The starting design is a 76-residue minibinder with an N-terminal loop and two helices at the interface. Its target is a DUF3888 domain-containing protein from Bacillales. All structures and binding outcomes here are predictions drawn from modelled interfaces, not measurements.

Target sequence: MSFMTGLQSENPKQTVELWILGVENRSGAVQYALLSPSLQRQTKKQFEKRGWNTGQSSPWVENFRITKVEKISDEKIKFTITYDLRSSYKNFGTGQKEITLGKNPATGKRTWFITKIVTKYKEFEGVTPAETVIK

Starting design: MKKKKLKYLSPSALNFIESLSDRLQDKIEDAMDDDDDDDDDLEELRKALQNLLQFIKKAKKKAKKLKKERKKKKKQ

Folding the sequences together gives this model.
Amino acid sequence: MSFMTGLQSENPKQTVELWILGVENRSGAVQYALLSPSLQRQTKKQFEKRGWNTGQSSPWVENFRITKVEKISDEKIKFTITYDLRSSYKNFGTGQKEITLGKNPATGKRTWFITKIVTKYKEFEGVTPAETVIK
Amino acid sequence: MKKKKLKYLSPSALNFIESLSDRLQDKIEDAMDDDDDDDDDLEELRKALQNLLQFIKKAKKKAKKLKKERKKKKKQ
Repeated sequence: MSFMTGLQSENPKQTVELWILGVENRSGAVQYALLSPSLQRQTKKQFEKRGWNTGQSSPWVENFRITKVEKISDEKIKFTITYDLRSSYKNFGTGQKEITLGKNPATGKRTWFITKIVTKYKEFEGVTPAETVIK
Repeated sequence: MKKKKLKYLSPSALNFIESLSDRLQDKIEDAMDDDDDDDDDLEELRKALQNLLQFIKKAKKKAKKLKKERKKKKKQ
């Protein structure tokens, strides 16, 4: 498990961008590696059941944008991201997630991990194991 | 399912992906090939590591390609 902390960046924006890459590439392992230990424990079986893959054929997500960055404290930052829900046929609208990061104490407080992901549900959207859905 | 990936990454994210793959790829491959592992739950760990390795390799190739494409567009 120690190799997984190497994916967490000292730049919190890069941790978020790597998580987005994980979602776009349907890599559950990348998504999992970026989570806090607590969130990892909560989600490991769900990632395993999916064979470490996420996402769905349609609609998929693309064109992610960071629209807001909120520094809550020196050790807590929240990102708001938006993205398109697409199929080969049409655009289903714009989705939104709020991603909260904390500092990883195991790395001497120099890297950032994801502590919470809140997704504002859009119809037909598939979500990943670490996401909490609100309506 | 389509391979429409990595389109909108910042230059710093592309550099991070390349640096990440240089640091982690060998460690991931070694962990997958380690025959001294006595843990009985190796199958799920191996699947996760394979998924991660495939992602790292693809992300590195794509990051280099996107950086070249962005340079060409700026020079037009």

The binder's first helix rests F16, L20 and L24 against target L7. Its second helix runs past target W52 and V30, with binder N51 hydrogen bonding to target S27 and N53, and binder F55 lying across target L21, N25, S27 and V30. Each design is compared with the parent sequence, the best one up to that point.

## Design 1: S10D and E44D

Binder S10 hydrogen bonds to target E17, while binder E44 lies against the like-charged target E48. The variant is predicted to engage the target less strongly than the parent sequence. It has no reliable pose, but both aspartates would plausibly face acidic neighbors.

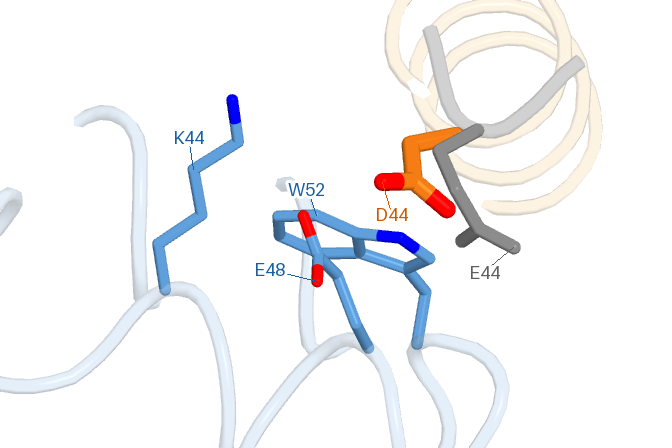
E44D near target K44, E48 and W52, with the old side chain gray, the new one orange and target residues blue. In every panel, a dashed line is a polar contact in that particular model; the text goes by what most predictions agree on, which may be fewer bonds.

## Design 2: S10N

Asparagine replaces the binder serine that bonds to target E17. In the model, this appears to compromise binding, and the placement becomes uncertain. Since even a neutral replacement fares worse, serine's small size or hydroxyl geometry may matter.

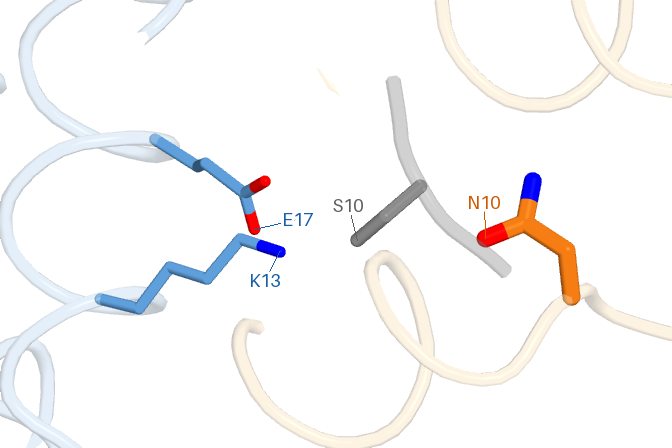
S10N overlaid on the parent pose, near target K13 and E17.

## Design 3: K5Q and L9V

Binder K5 grazes target E24, and binder L9 brushes target E17 and L21. The pair is expected to lower affinity. No dependable pose emerges, and such faint original contacts do little to explain why.

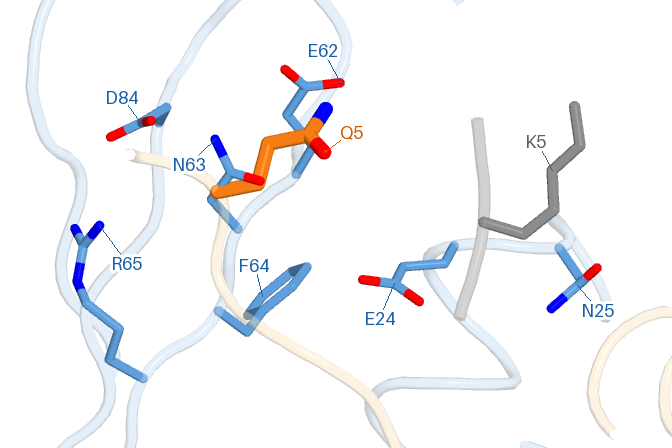
K5Q overlaid on the parent pose, near target E24, N25 and F64.

## Design 4: M1S and E44D

Binder M1 rests on target R26, and binder E44 on target E48. Predicted affinity stands below that of the parent sequence, with no trustworthy pose. Serine offers less packing surface and aspartate keeps the negative charge, so either could contribute.

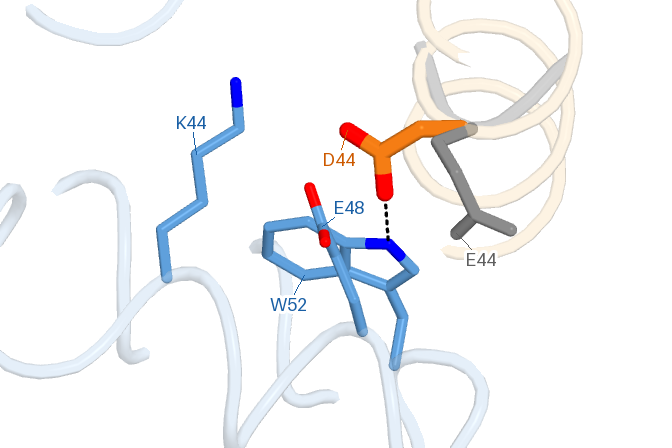
E44D beside target K44, E48 and W52.

## Design 5: E44R

This substitution reverses the binder's charge next to target E48. It produces looser computed binding, and the model cannot settle on a placement. An opposite charge is not enough here, perhaps because arginine's long side chain fits poorly.

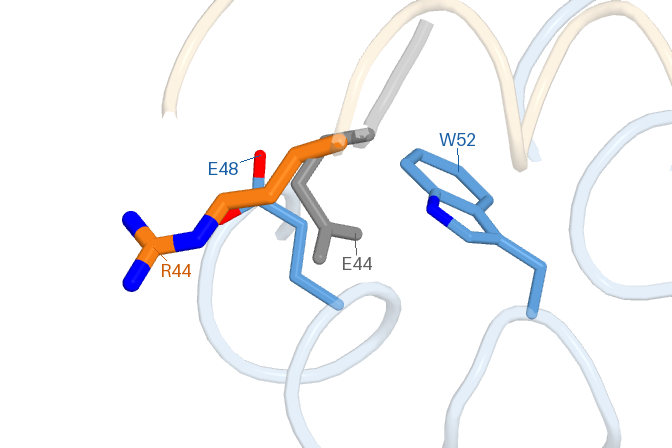
E44R beside target E48 and W52.

## Design 6: F16Y and L24S

Binder F16 contacts target L7, S9 and L18, and binder L24 also meets target L7. The predicted affinity goes down. The pose is unresolved, but both substitutions bring hydroxyls to a largely nonpolar patch, which may be costly.

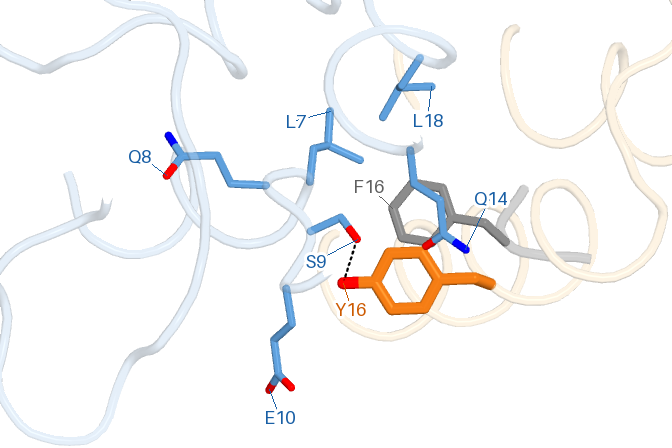
F16Y near target L7, S9, Q14 and L18.

## Design 7: L6H and F16E

Binder L6 leans on target L21, and binder F16 on target L7, S9 and L18. The variant is modelled as engaging the target less strongly and has no convincing pose. Polar or charged groups probably make poor partners for these leucines.

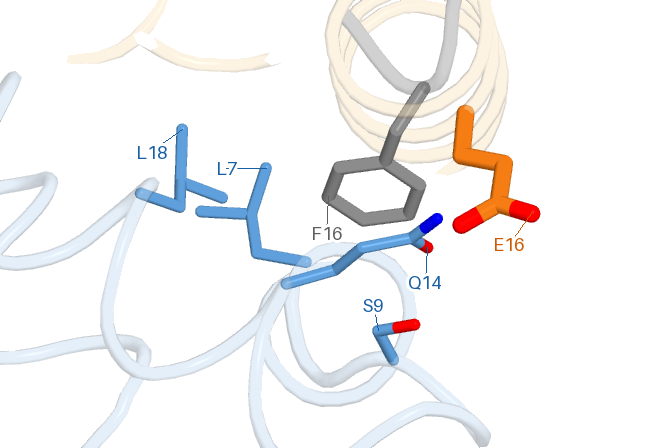
F16E overlaid on the parent pose, near target L7, S9, Q14 and L18.

## Design 8: A48M

Binder A48 touches only target W52. According to the prediction, methionine boosts binding greatly. M48 reaches target M4 and Y32 as well as W52, so its long, flexible side chain likely fills hydrophobic space that alanine leaves empty. The pose shifts, bringing binder I17 onto target V30 and separating binder L49 from target F3. A48M joins the parent sequence.

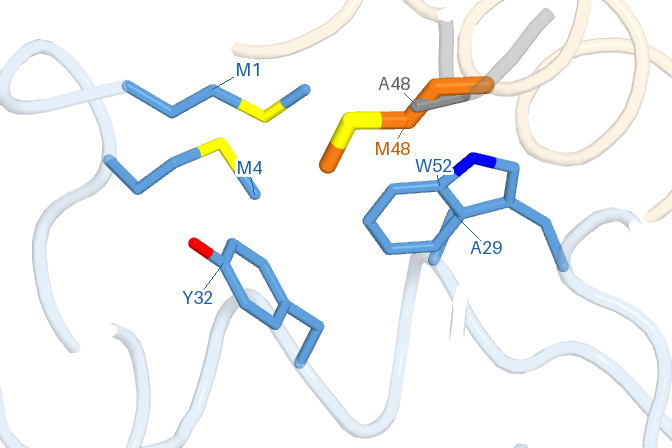
A48M among target M4, A29, Y32 and W52.

## Design 9: L45V and K58E

Binder L45 has no lasting target contact, and binder K58 only skims target N25. The substitutions are expected to lower affinity sharply. V45 meets target M1 and E58 still skims N25, but the binder moves, losing contacts from I17 to target V30 and L20 to target M4. That rearrangement may explain the loss.

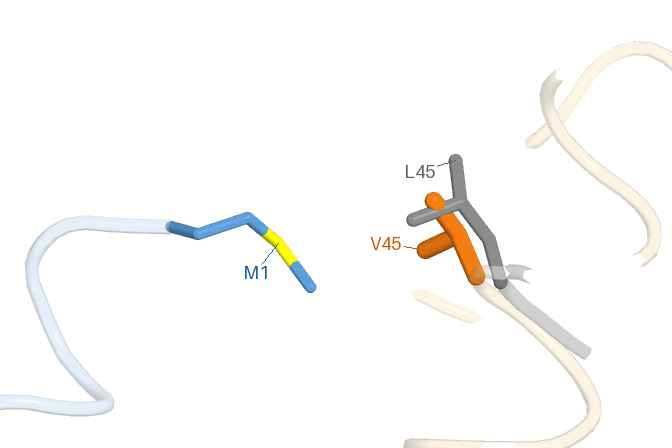
L45V beside target M1.

## Design 10: L9I and E44Q

Binder L9 just reaches target L21, while binder E44 sits against target E48 and hydrogen bonds to target W52. Computed affinity stands above that of the parent sequence. I9 now packs against L21, and Q44 keeps both contacts without the charge repulsion. Either could account for the gain, and both are carried forward.

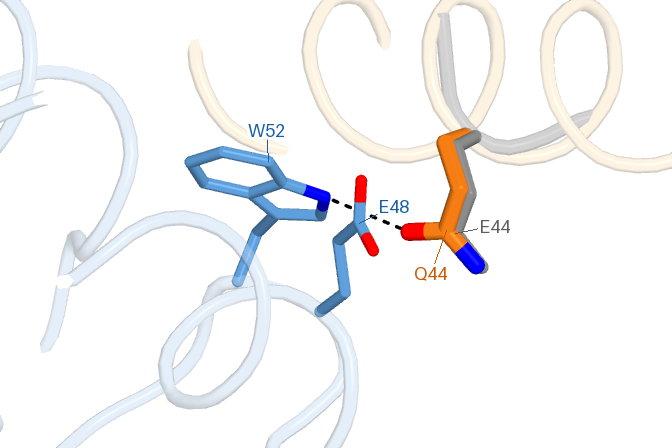
E44Q beside target E48 and W52.

## Design 11: K5Q and L20G

Binder K5 brushes target F64, and binder L20 rests on target M4. The pair produces much looser predicted binding. Neither new residue holds a contact, and the pose shifts. Glycine removes a hydrophobic side chain and tends to destabilize helices, making it the likelier cause.

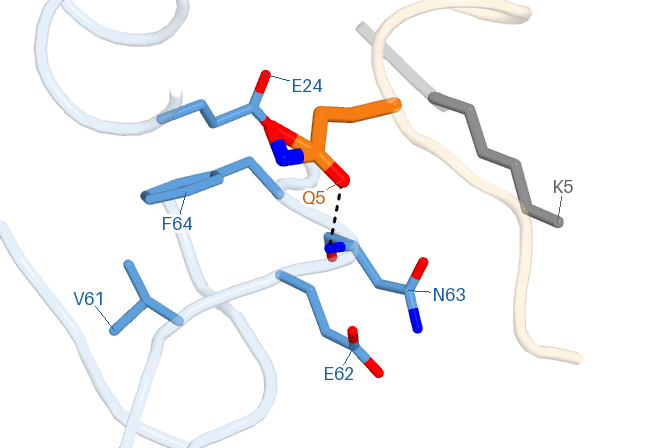
K5Q near target E24, N63 and F64.

## Design 12: F16Y

Binder F16 nestles among target G6, L7, L18 and A33. The model has this variant engaging the target far less strongly. Y16 hydrogen bonds to the backbone of target Q8 and lies against S9, Q14 and L18, while the shifted binder loses contacts from A13, I17 and L20. The hydroxyl seems to draw the ring out of its nonpolar seat.

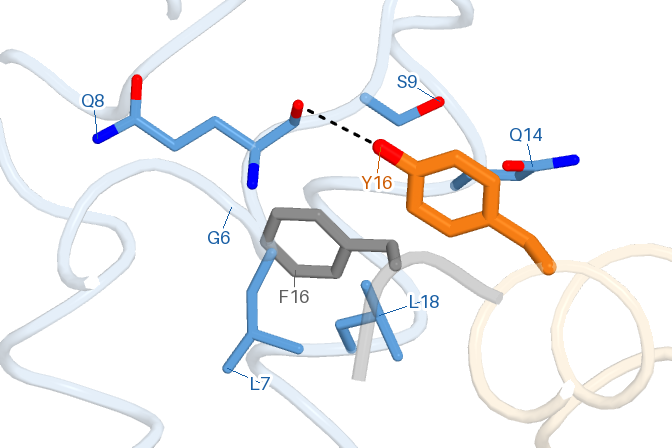
F16Y with the parent binder overlaid on the new pose, near target L7, Q8, S9 and L18.

## Design 13: L6V and N51Q

Binder L6 contacts target E17 and I20. Binder N51 hydrogen bonds to target S27 and N53 and to the backbone of A29 and W52. In the model, the pair appears to compromise binding severely. V6 loses its contacts. Q51 keeps the hydrogen bonds but no longer packs on target S27 or A29, and binder F55 also leaves S27, so the longer amide may loosen a snug fit.

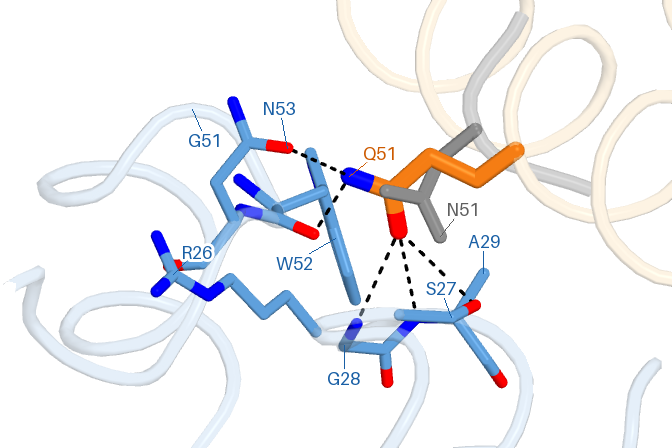
N51Q among target S27, G28, A29, W52 and N53.

## Design 14: I17V and L24V

Binder I17 lies on target L18 and V30, whereas binder L24 has no consistent partner. The substitutions are expected to reduce affinity substantially. V17 scarcely reaches L18, V24 holds no contact, and the pose shifts. Valine may be too short at 17, and it is also a weak helix former.

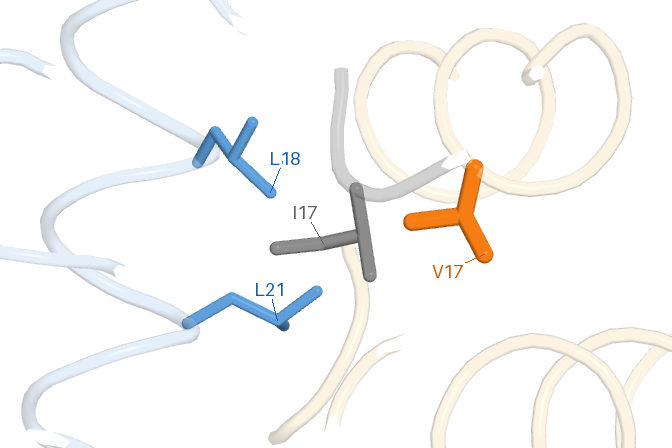
I17V with the parent binder overlaid on the new pose, near target L18 and L21.

## Design 15: L6V and D26Q

Binder L6 touches target E17 and I20, and binder D26 makes no regular target contact. Predicted affinity stands above that of the parent sequence. Neither new side chain engages the target, though binder R23 regains a hydrogen bond to the backbone of target F3. The contacts leave the cause unclear. Both substitutions are kept, and the tolerance of L6V here points toward N51Q as the problem in design 13.

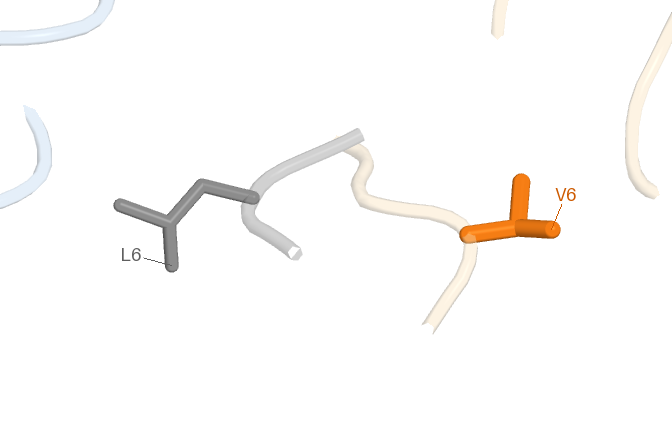
L6V with the parent binder overlaid on the new pose, and no target residue close enough to draw.

## Design 16: K5Q and L52F

Binder K5 has no stable contact, while binder L52 sits on target A29 and V30. The pair produces far looser computed binding. Q5 stays unengaged, and F52 meets target M4, L7 and V30. The pose shifts and binder A13, I17 and L20 lose contacts, suggesting that the ring crowds the first helix.

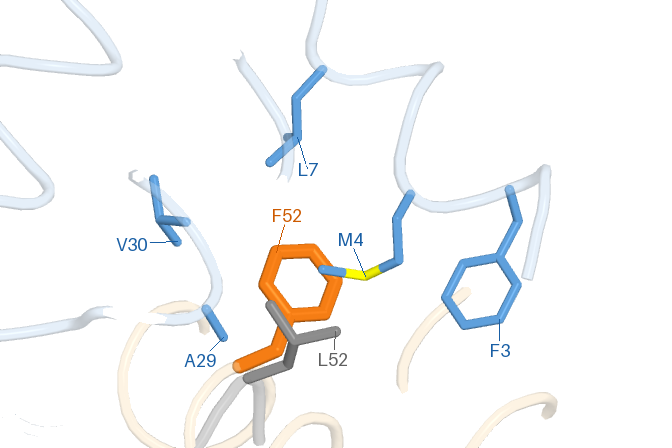
L52F among target M4, L7, A29 and V30.

## Design 17: F16Y and L52F

Binder F16 contacts target G6, L7, L18 and L34, and binder L52 contacts target A29 and V30. The variant is predicted to engage the target much less strongly. Y16 bonds to the backbone of target G6 but leaves L18 and L34, while F52 adds target M4 and L7. Binder I17 loses both its partners, so the larger side chains probably disrupt the shared hydrophobic packing.

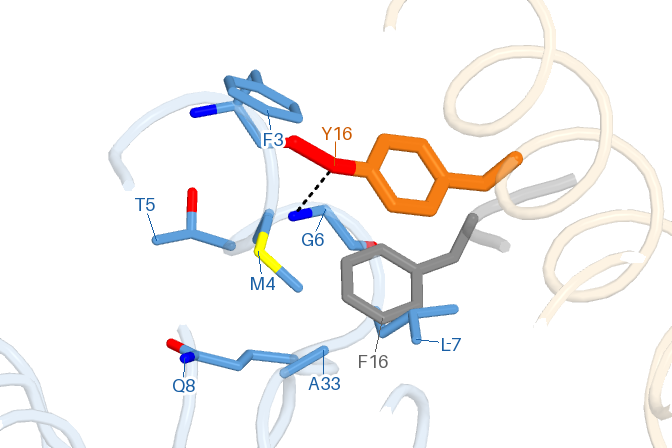
F16Y near target G6, L7, Q8 and A33.

## Design 18: L52F and A59E

Binder L52 rests on target A29 and V30, and binder A59 has no persistent contact. The prediction indicates heavily compromised binding, with no credible pose. Crowding by F52 would fit all three designs containing it, although L52F is never tested alone.

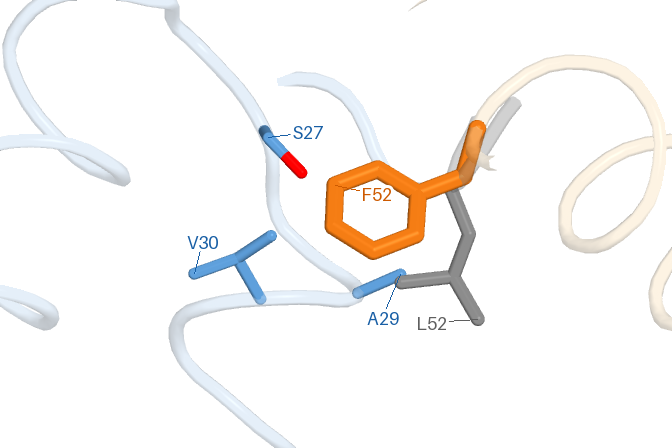
L52F overlaid on the parent pose, near target S27, A29 and V30.

## The final design and the target's preferences

The best overall is design 15, carrying L6V, L9I, D26Q, E44Q and A48M. It has a confidently modelled interface and is predicted to bind far better than the starting design.

Final sequence: MKKKKVKYISPSALNFIESLSDRLQQKIEDAMDDDDDDDDDLEQLRKMLQNLLQFIKKAKKKAKKLKKERKKKKKQ

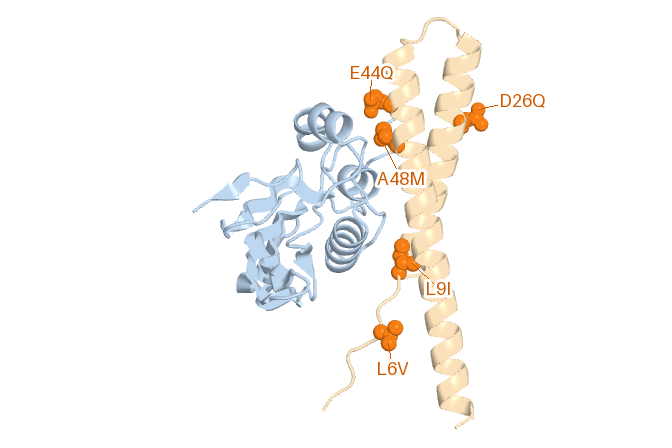
The final complex, with the target pale blue, the binder pale orange and side chains that differ from the start shown as orange spheres.

The predictions favor a closely fitted hydrophobic interface. The clearest gain comes from a long nonpolar side chain, methionine, at binder position 48, against target M4, Y32 and W52. Binder F16, I17, L20, L52 and F55 together cover target M4, L7, L18, L21 and V30, with binder I9 adding to the packing on L21. Among the binder's polar residues, the models favor the short amide of N51 by target S27 and N53, and a neutral Q44 by target E48 and W52, though both are inferred from paired substitutions.

The predictions argue most directly against tyrosine at binder position 16 and, in the starting design, asparagine at 10 or arginine at 44. Paired substitutions also caution against shrinking binder residues 17 or 20 and enlarging 51 or 52. A new hydrogen bond or extra contact does not appear to pay when it displaces the surrounding packing.